# Side-chain replacements in a nanobody against a 14-3-3 domain-containing protein

The site on this 14-3-3 domain-containing protein from Euteleostomi posed a mixed chemical problem. Its helices presented aromatic and aliphatic side chains beside an aspartate and small polar residues, so a binder had to cover hydrophobic surface without stranding groups that need water or hydrogen-bond partners.

Target sequence: MEKTKTELRDNCNDVLSLLEKFFIPNASQEESKVFYLKMKGDYYCYLTEVTAGDDKKGIMDQSQQAYQEAFEISKKEMQPTYPIRLGLALNFSVFY

Starting nanobody: EVQLVESGGGLVQAGGSLRLSCVASGITVANNALAWYRQPPGNERDWVATIYRSLIPYADSVKGRFTVSRDNAKNTLYLQMNSLEPEDTATYYCWDHRNDIWGQGTLVTVSS

Predicted structure:
Amino acid sequence: MEKTKTELRDNCNDVLSLLEKFFIPNASQEESKVFYLKMKGDYYCYLTEVTAGDDKKGIMDQSQQAYQEAFEISKKEMQPTYPIRLGLALNFSVFY
Amino acid sequence: EVQLVESGGGLVQAGGSLRLSCVASGITVANNALAWYRQPPGNERDWVATIYRSLIPYADSVKGRFTVSRDNAKNTLYLQMNSLEPEDTATYYCWDHRNDIWGQGTLVTVSS
């Protein structure tokens, strides 16, 4: 079932708010923190699809920053072949 | 109109258990982010836990002792509190993230 652009924007903003306020700060394991930061990057990407004009760049920067933080943690805490770490590398390609 | 009604509070001895309920109307607990907060006497409200879909982060002070669950058929959110300590004494509130709506609260008193 397809949602309106307004519903999609509201859902993205809700998830991003929950990630920043509750999920990321309270992730006790670094693997969970990487997962939530990747989700933050993903949801900022989704938000660009329903955001107009000048605001897109700031949202894309936020997405890239979230992926970068997740990737840096994953390099310190995970093997190079871990599936989530490979997924982060692929998500980075969107920006380059 | 969104309404949240907490119940299940009371007096319990340290080490005991209690289950709180939050009955929602105007939203579905299955599809919305809800949270438990608590306000100790004379203090500000402190976050306890949030539930969104399958994701349930907890505050460090309650991890391992408190469990959030829901019953979608009854549109009810639960907080199971185990190994209660006197510092858990507070008024417990249910909160709807999207609409910024609070319940009236239910008082939990943990005696030593």

All structures and binding outcomes described here came from computation, and none was measured. Residues were numbered sequentially along each chain, not by an antibody convention. Each variant carried replacements in the nanobody and was compared with the template, the best design up to that point.

## L55->A and Y58->L

In the binder's CDR2, L55 lay against target F23, Y36 and M39, while Y58 grazed target N26. Replacing them with alanine and leucine, respectively, gave a poorer predicted binder. No reliable pose emerged. Shortening residue 55 probably removed hydrophobic contact, although neither replacement was tested alone.

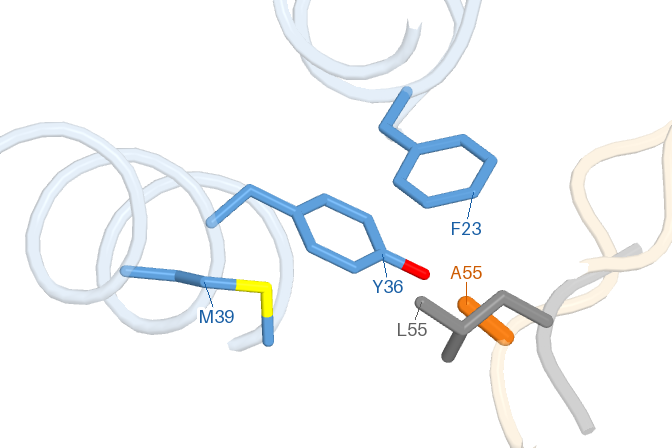
L55->A is shown beside target F23, Y36 and M39, with the old side chain gray, the new one orange and target residues blue. Only one of the repeated predictions is pictured each time, with dashes for its possible hydrogen bonds; some don't hold up in repeat predictions, and the text doesn't count them.

## R98->K

R98 in CDR3 hydrogen-bonded to target N11 and formed a salt bridge with target D14. With lysine in its place, predicted affinity fell. The complex could not be modelled with confidence. In this template, lysine's single amine may have been unable to serve both partners as arginine's broad guanidinium group had.

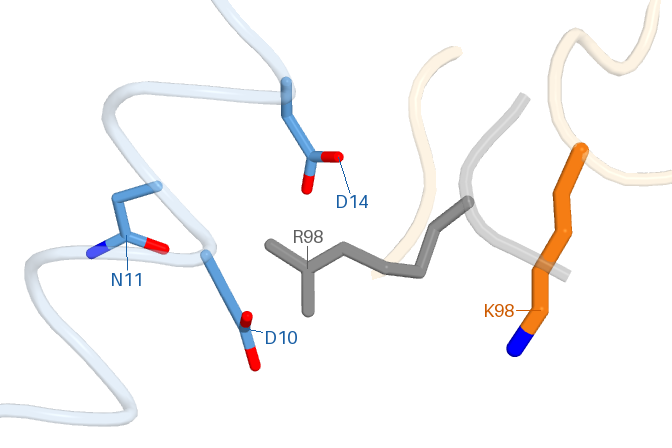
R98->K is shown with target D10, N11 and D14.

## A33->G

A33 in CDR1 rested its methyl group on target L18. Replacement by glycine raised predicted affinity sharply, and this variant became the template. G33 only brushed L18, and binder K63 lost its hydrogen bond to the backbone of target N26. These losses did not explain the gain, though removing the methyl may have let neighboring side chains settle more closely against the target.

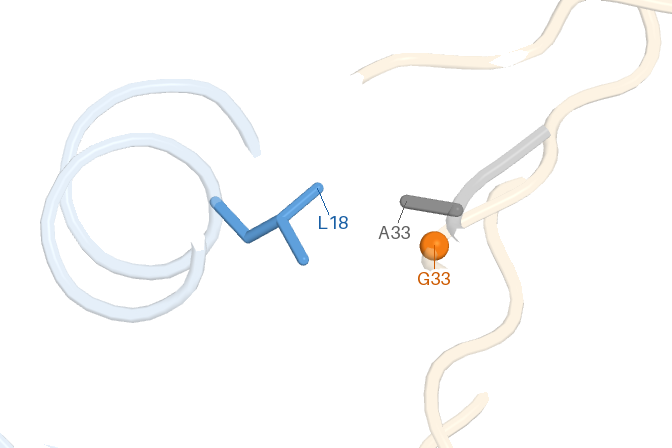
A33->G is shown next to target L18.

## T50->V and Y58->H

In CDR2, T50, which contacted target F22, became valine, and Y58, at the edge of target N26, became histidine. The variant was a poorer predicted binder. V50 reached both F22 and F23 of the target, but H58 made no consistent contact and binder P57 lost its contact with F22. Added packing at one position may have been offset by disruption nearby.

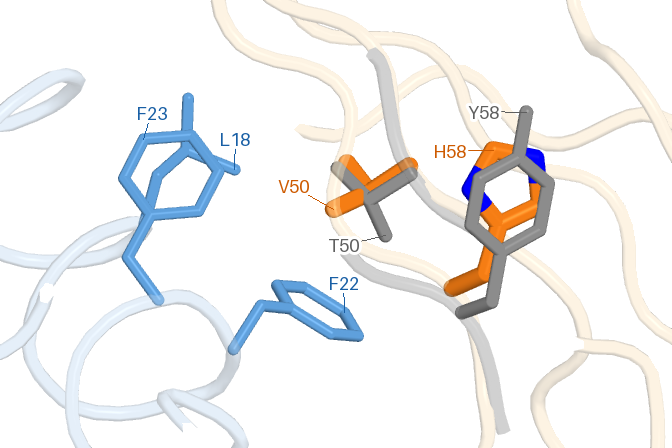
T50->V and Y58->H are shown with target L18, F22 and F23.

## T50->S and L55->P

Serine replaced T50, which sat against target F22, and proline replaced L55, which in this template touched target F23, F35, Y36 and M39. Predicted affinity fell steeply, and no dependable pose was found. Proline has less reach than leucine and constrains the backbone, while serine lacks threonine's methyl group, so either could have undermined the hydrophobic contact.

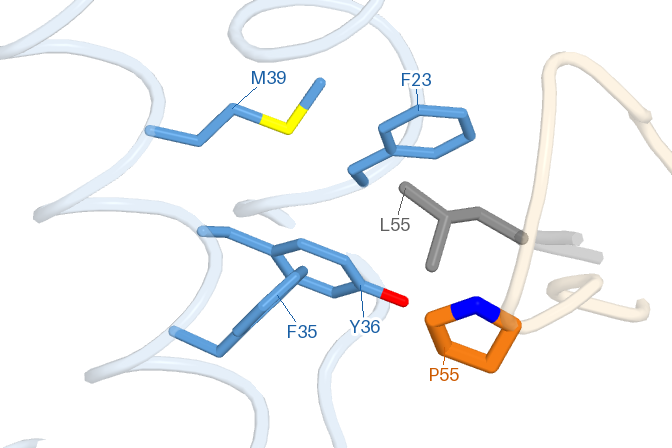
L55->P is shown near target F23, F35, Y36 and M39, with the variant laid onto the template's pose.

## Y58->F and R98->K

Y58, which skimmed target N26, became phenylalanine, and R98, which engaged target N11 and D14, became lysine. The result was a much poorer predicted binder. F58 kept the marginal contact, and K98 lay against D14 without the salt bridge or the hydrogen bond to N11. Those polar losses were a plausible cause, but removal of the tyrosine hydroxyl could also have contributed.

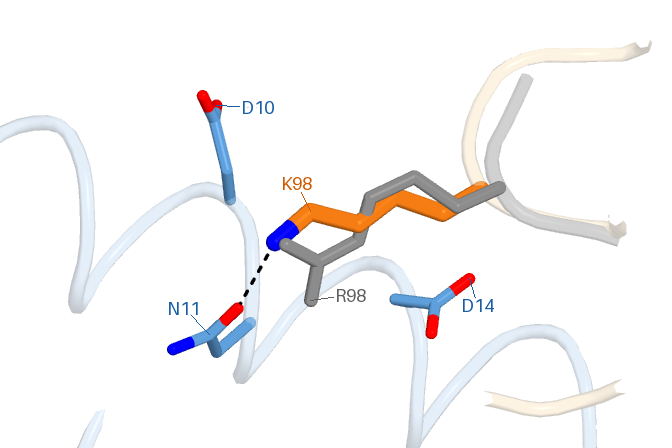
R98->K is shown beside target D10, N11 and D14.

## H97->N

H97 in CDR3 hydrogen-bonded to target D14 and S17 and lay against D14 and L18. With asparagine there, predicted affinity was essentially unchanged, and the template was kept. N97 retained the S17 bond and the L18 contact but let go of D14. Target F22 gained contact with binder Y37 and lost it with binder P57. The amide apparently covered enough of histidine's polar role.

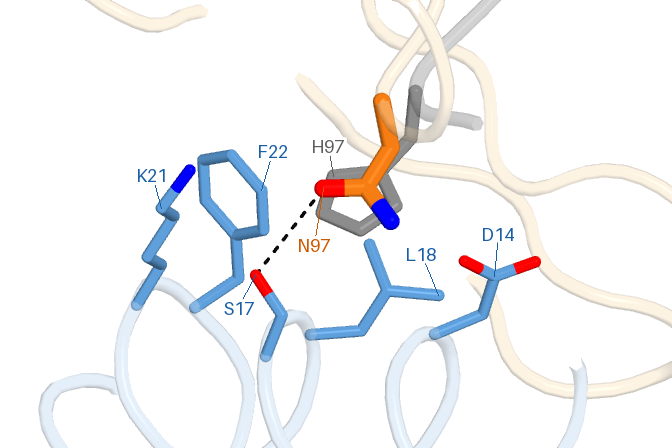
H97->N is shown with target D14, S17, L18, K21 and F22.

## W95->Y

W95 in CDR3 lay against target F22. Tyrosine at this position made a much poorer predicted binder, which could not be placed reliably on the target. As the only replacement, it showed that aromatic character was not sufficient here. The larger indole probably covered F22 in a way that a phenol ring could not.

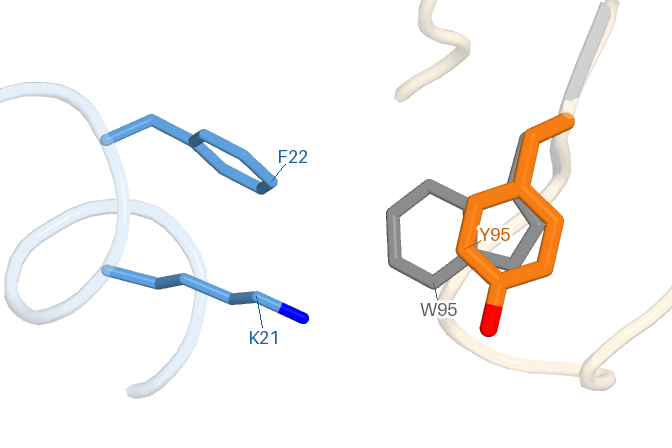
W95->Y is shown near target K21 and F22, with the variant superimposed on the template's pose.

## T50->Y and Y52->I

Tyrosine replaced T50 beside target F22, and isoleucine replaced Y52, a CDR2 residue spanning target V15, L18 and F23. Predicted affinity fell by a large margin, with no trustworthy pose. A bulky ring at 50 may have crowded F22, while a branched aliphatic group at 52 may have covered the helix less well.

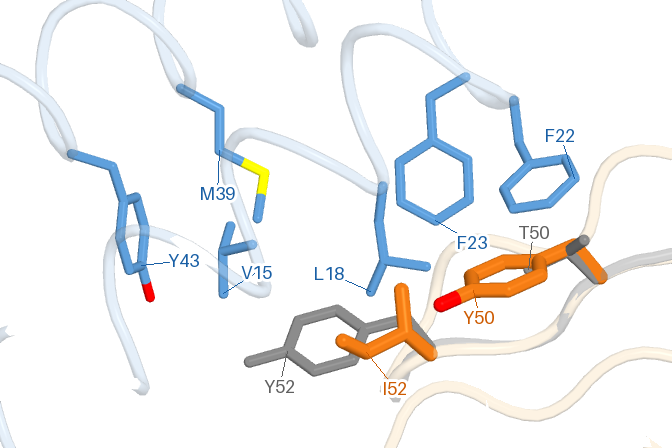
T50->Y and Y52->I are laid onto the template's pose near target V15, L18, F22, F23, M39 and Y43.

## L55->M and P57->G

L55, set against target F23, F35, Y36 and M39, became methionine, and its CDR2 neighbor P57, against target F22 and F23, became glycine. Predicted affinity rose, and both replacements entered the template. M55 contacted F23, Y36 and M39, G57 only grazed F23, and binder T50 now reached F23 as well. A more flexible side chain and backbone may have let CDR2 fit better, although their contributions were not separated.

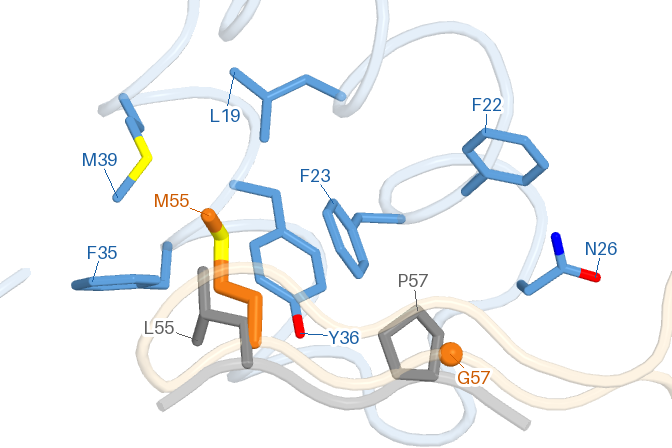
L55->M and P57->G are shown with target residues including F22, F23, F35, Y36 and M39.

## H97->F and R98->N

Phenylalanine replaced H97, the hydrogen-bond partner of target D14 and S17. Asparagine replaced R98, which in this template kept its salt bridge to target D14 but no longer bonded to N11. This pair produced a far poorer predicted binder. F97 touched target D14, S17 and L18 without hydrogen bonding, and N98 scarcely reached D14. The carboxylate was probably left partly covered and without a polar partner.

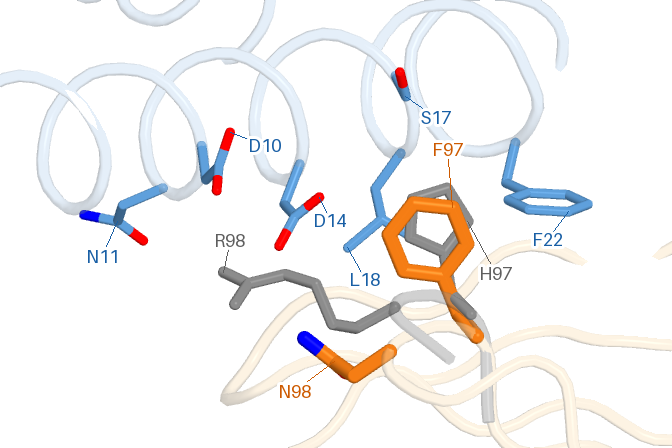
H97->F and R98->N are shown with target residues including N11, D14, S17 and L18.

## T50->M and Y52->Q

T50, now touching target F22 and F23, became methionine, and Y52, over target V15, L18 and F23, became glutamine. A large fall in predicted affinity followed, and the binding geometry was uncertain. Glutamine would offer a polar amide to a hydrophobic surface, and methionine may have been too long for the space at 50.

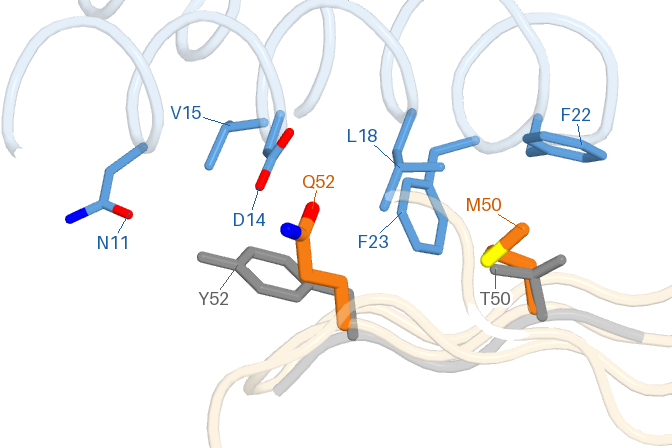
T50->M and Y52->Q are shown with target residues including V15, L18, F22 and F23.

## G57->A and R98->K

Alanine replaced G57, which hardly met target F23, and lysine replaced R98, the salt-bridge partner of target D14. The variant was a better predicted binder and became the template. A57 rested on F23, K98 touched D14 without a salt bridge, and binder H97 added close contact with target S17.

The new methyl group may have outweighed a cost from lysine, which had lowered predicted affinity when introduced alone. Alternatively, arginine may have mattered less once its bond to target N11 was gone. Neither replacement was isolated in this template.

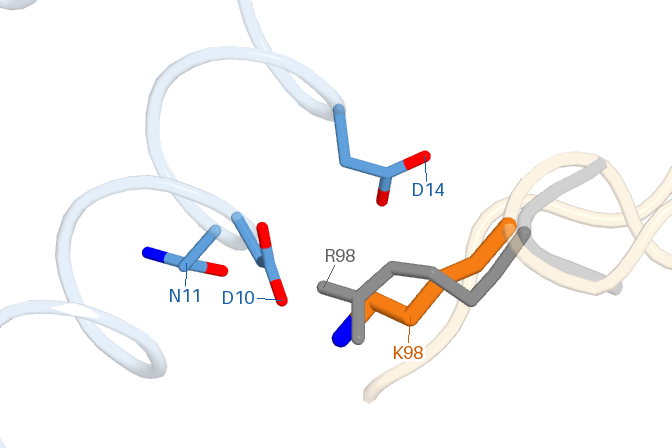
R98->K is shown near target D10, N11 and D14.

## T50->L and Y52->T

T50, against target F22 and F23, was changed to leucine, and Y52, against target V15, L18 and F23, to threonine. Predicted affinity fell sharply, and modelling yielded no convincing pose. As in the other replacements of this pair, residue 50 grew while residue 52 lost its ring, so crowding and lost coverage both remained possible causes.

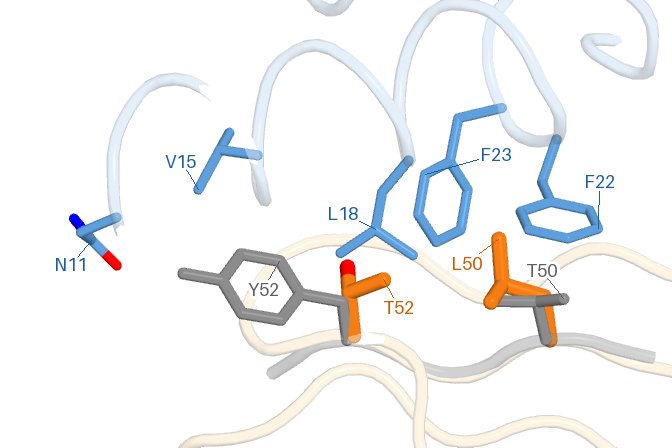
T50->L and Y52->T are laid onto the template's pose near target N11, V15, L18, F22 and F23.

## G33->D and Y58->H

G33 and Y58, in glancing contact with target L18 and N26 respectively, became aspartate and histidine. The variant was a much poorer predicted binder and had no well-defined pose. A carboxylate beside L18 would add bulk and be costly to strip of water, though H58 could have shared in the loss.

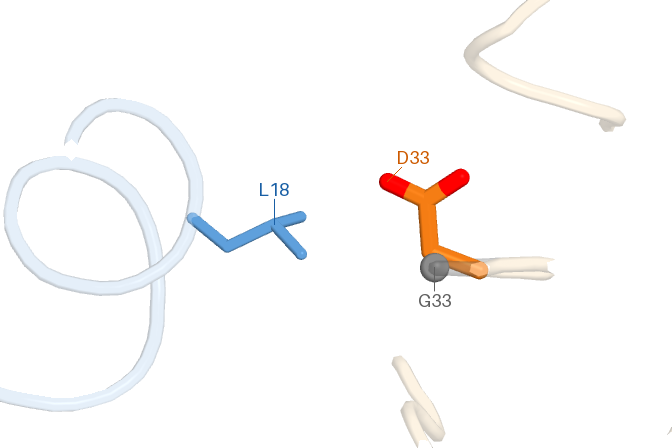
G33->D is shown next to target L18.

## G33->Y and I56->W

Tyrosine replaced G33 near target L18, and tryptophan replaced I56, a CDR2 residue that lightly touched target F23 and Y36. Predicted affinity fell greatly, and the binder's placement was unresolved. Either large ring may have obstructed close approach, and crowding at 33 would fit the earlier preference for glycine over alanine.

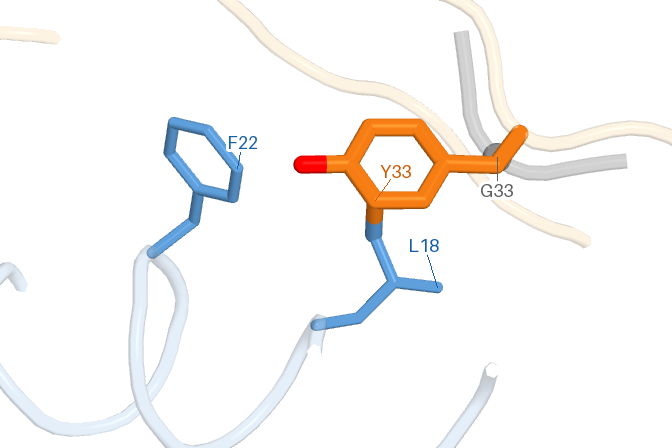
G33->Y is shown with target L18 and F22.

## H97->Q

H97 hydrogen-bonded to target D14 and S17 and lay against both, as well as L18. Glutamine left predicted affinity about level, and the template was retained. Q97 bonded to the D14 backbone and touched D14 and L18, but not S17. Binder K63 regained its bond to the backbone of target N26, while binder K98 lost contact with D14. These exchanges appeared to balance.

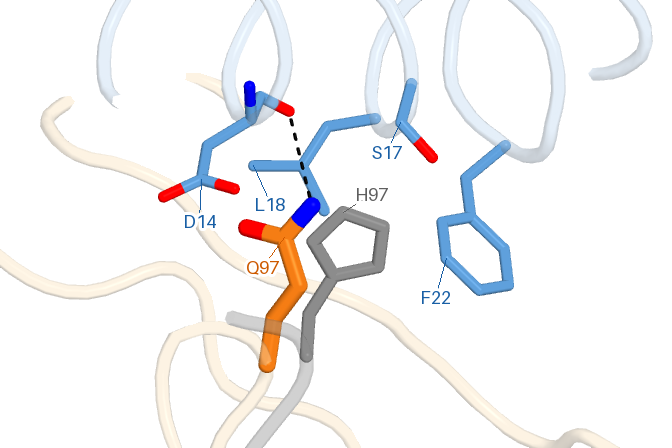
H97->Q is shown with target D14, S17, L18 and F22.

## The design with A33->G, L55->M, P57->A and R98->K

The best design overall carried these four replacements. It was a far better predicted binder than the starting nanobody, and its interface was modelled with confidence.

Final sequence: EVQLVESGGGLVQAGGSLRLSCVASGITVANNGLAWYRQPPGNERDWVATIYRSMIAYADSVKGRFTVSRDNAKNTLYLQMNSLEPEDTATYYCWDHKNDIWGQGTLVTVSS

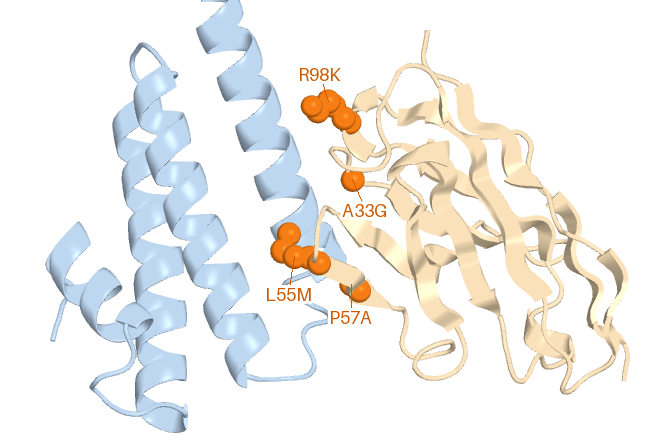
The whole final complex is shown with the target pale blue, the binder pale orange and the side chains that differ from the start as orange spheres.

## What the predictions favored at this site

The predictions favored close hydrophobic coverage centered on target F22 and F23. Binder W95, T50 and the unvaried framework residue W47 met F22, while Y52 spanned target V15, L18 and F23. Binder M55 reached target F23, F35, Y36 and M39, with A57 also against F23. The preferred combination was tryptophan at 95, compact threonine at 50, an aromatic ring at 52, a long hydrophobic side chain at 55 and a small one at 57. Glycine at 33, facing target L18, gave the only gain traceable to a single replacement.

Near target D14 and S17, the predictions favored a hydrogen-bonding residue at binder position 97, where histidine, asparagine and glutamine performed similarly. Every template had a positive side chain at 98, with the choice of arginine or lysine depending on the accompanying residues.

The changes to avoid, according to the predictions, were adding bulk or charge at 33, reducing the ring at 95, enlarging 50 while removing the ring at 52, shortening 55, and stripping polar partners from target D14. Every variant that replaced Y58 was also a poorer predicted binder. Apart from the single replacements at 33 and 95, these cautions rested on paired replacements and applied most securely to those combinations.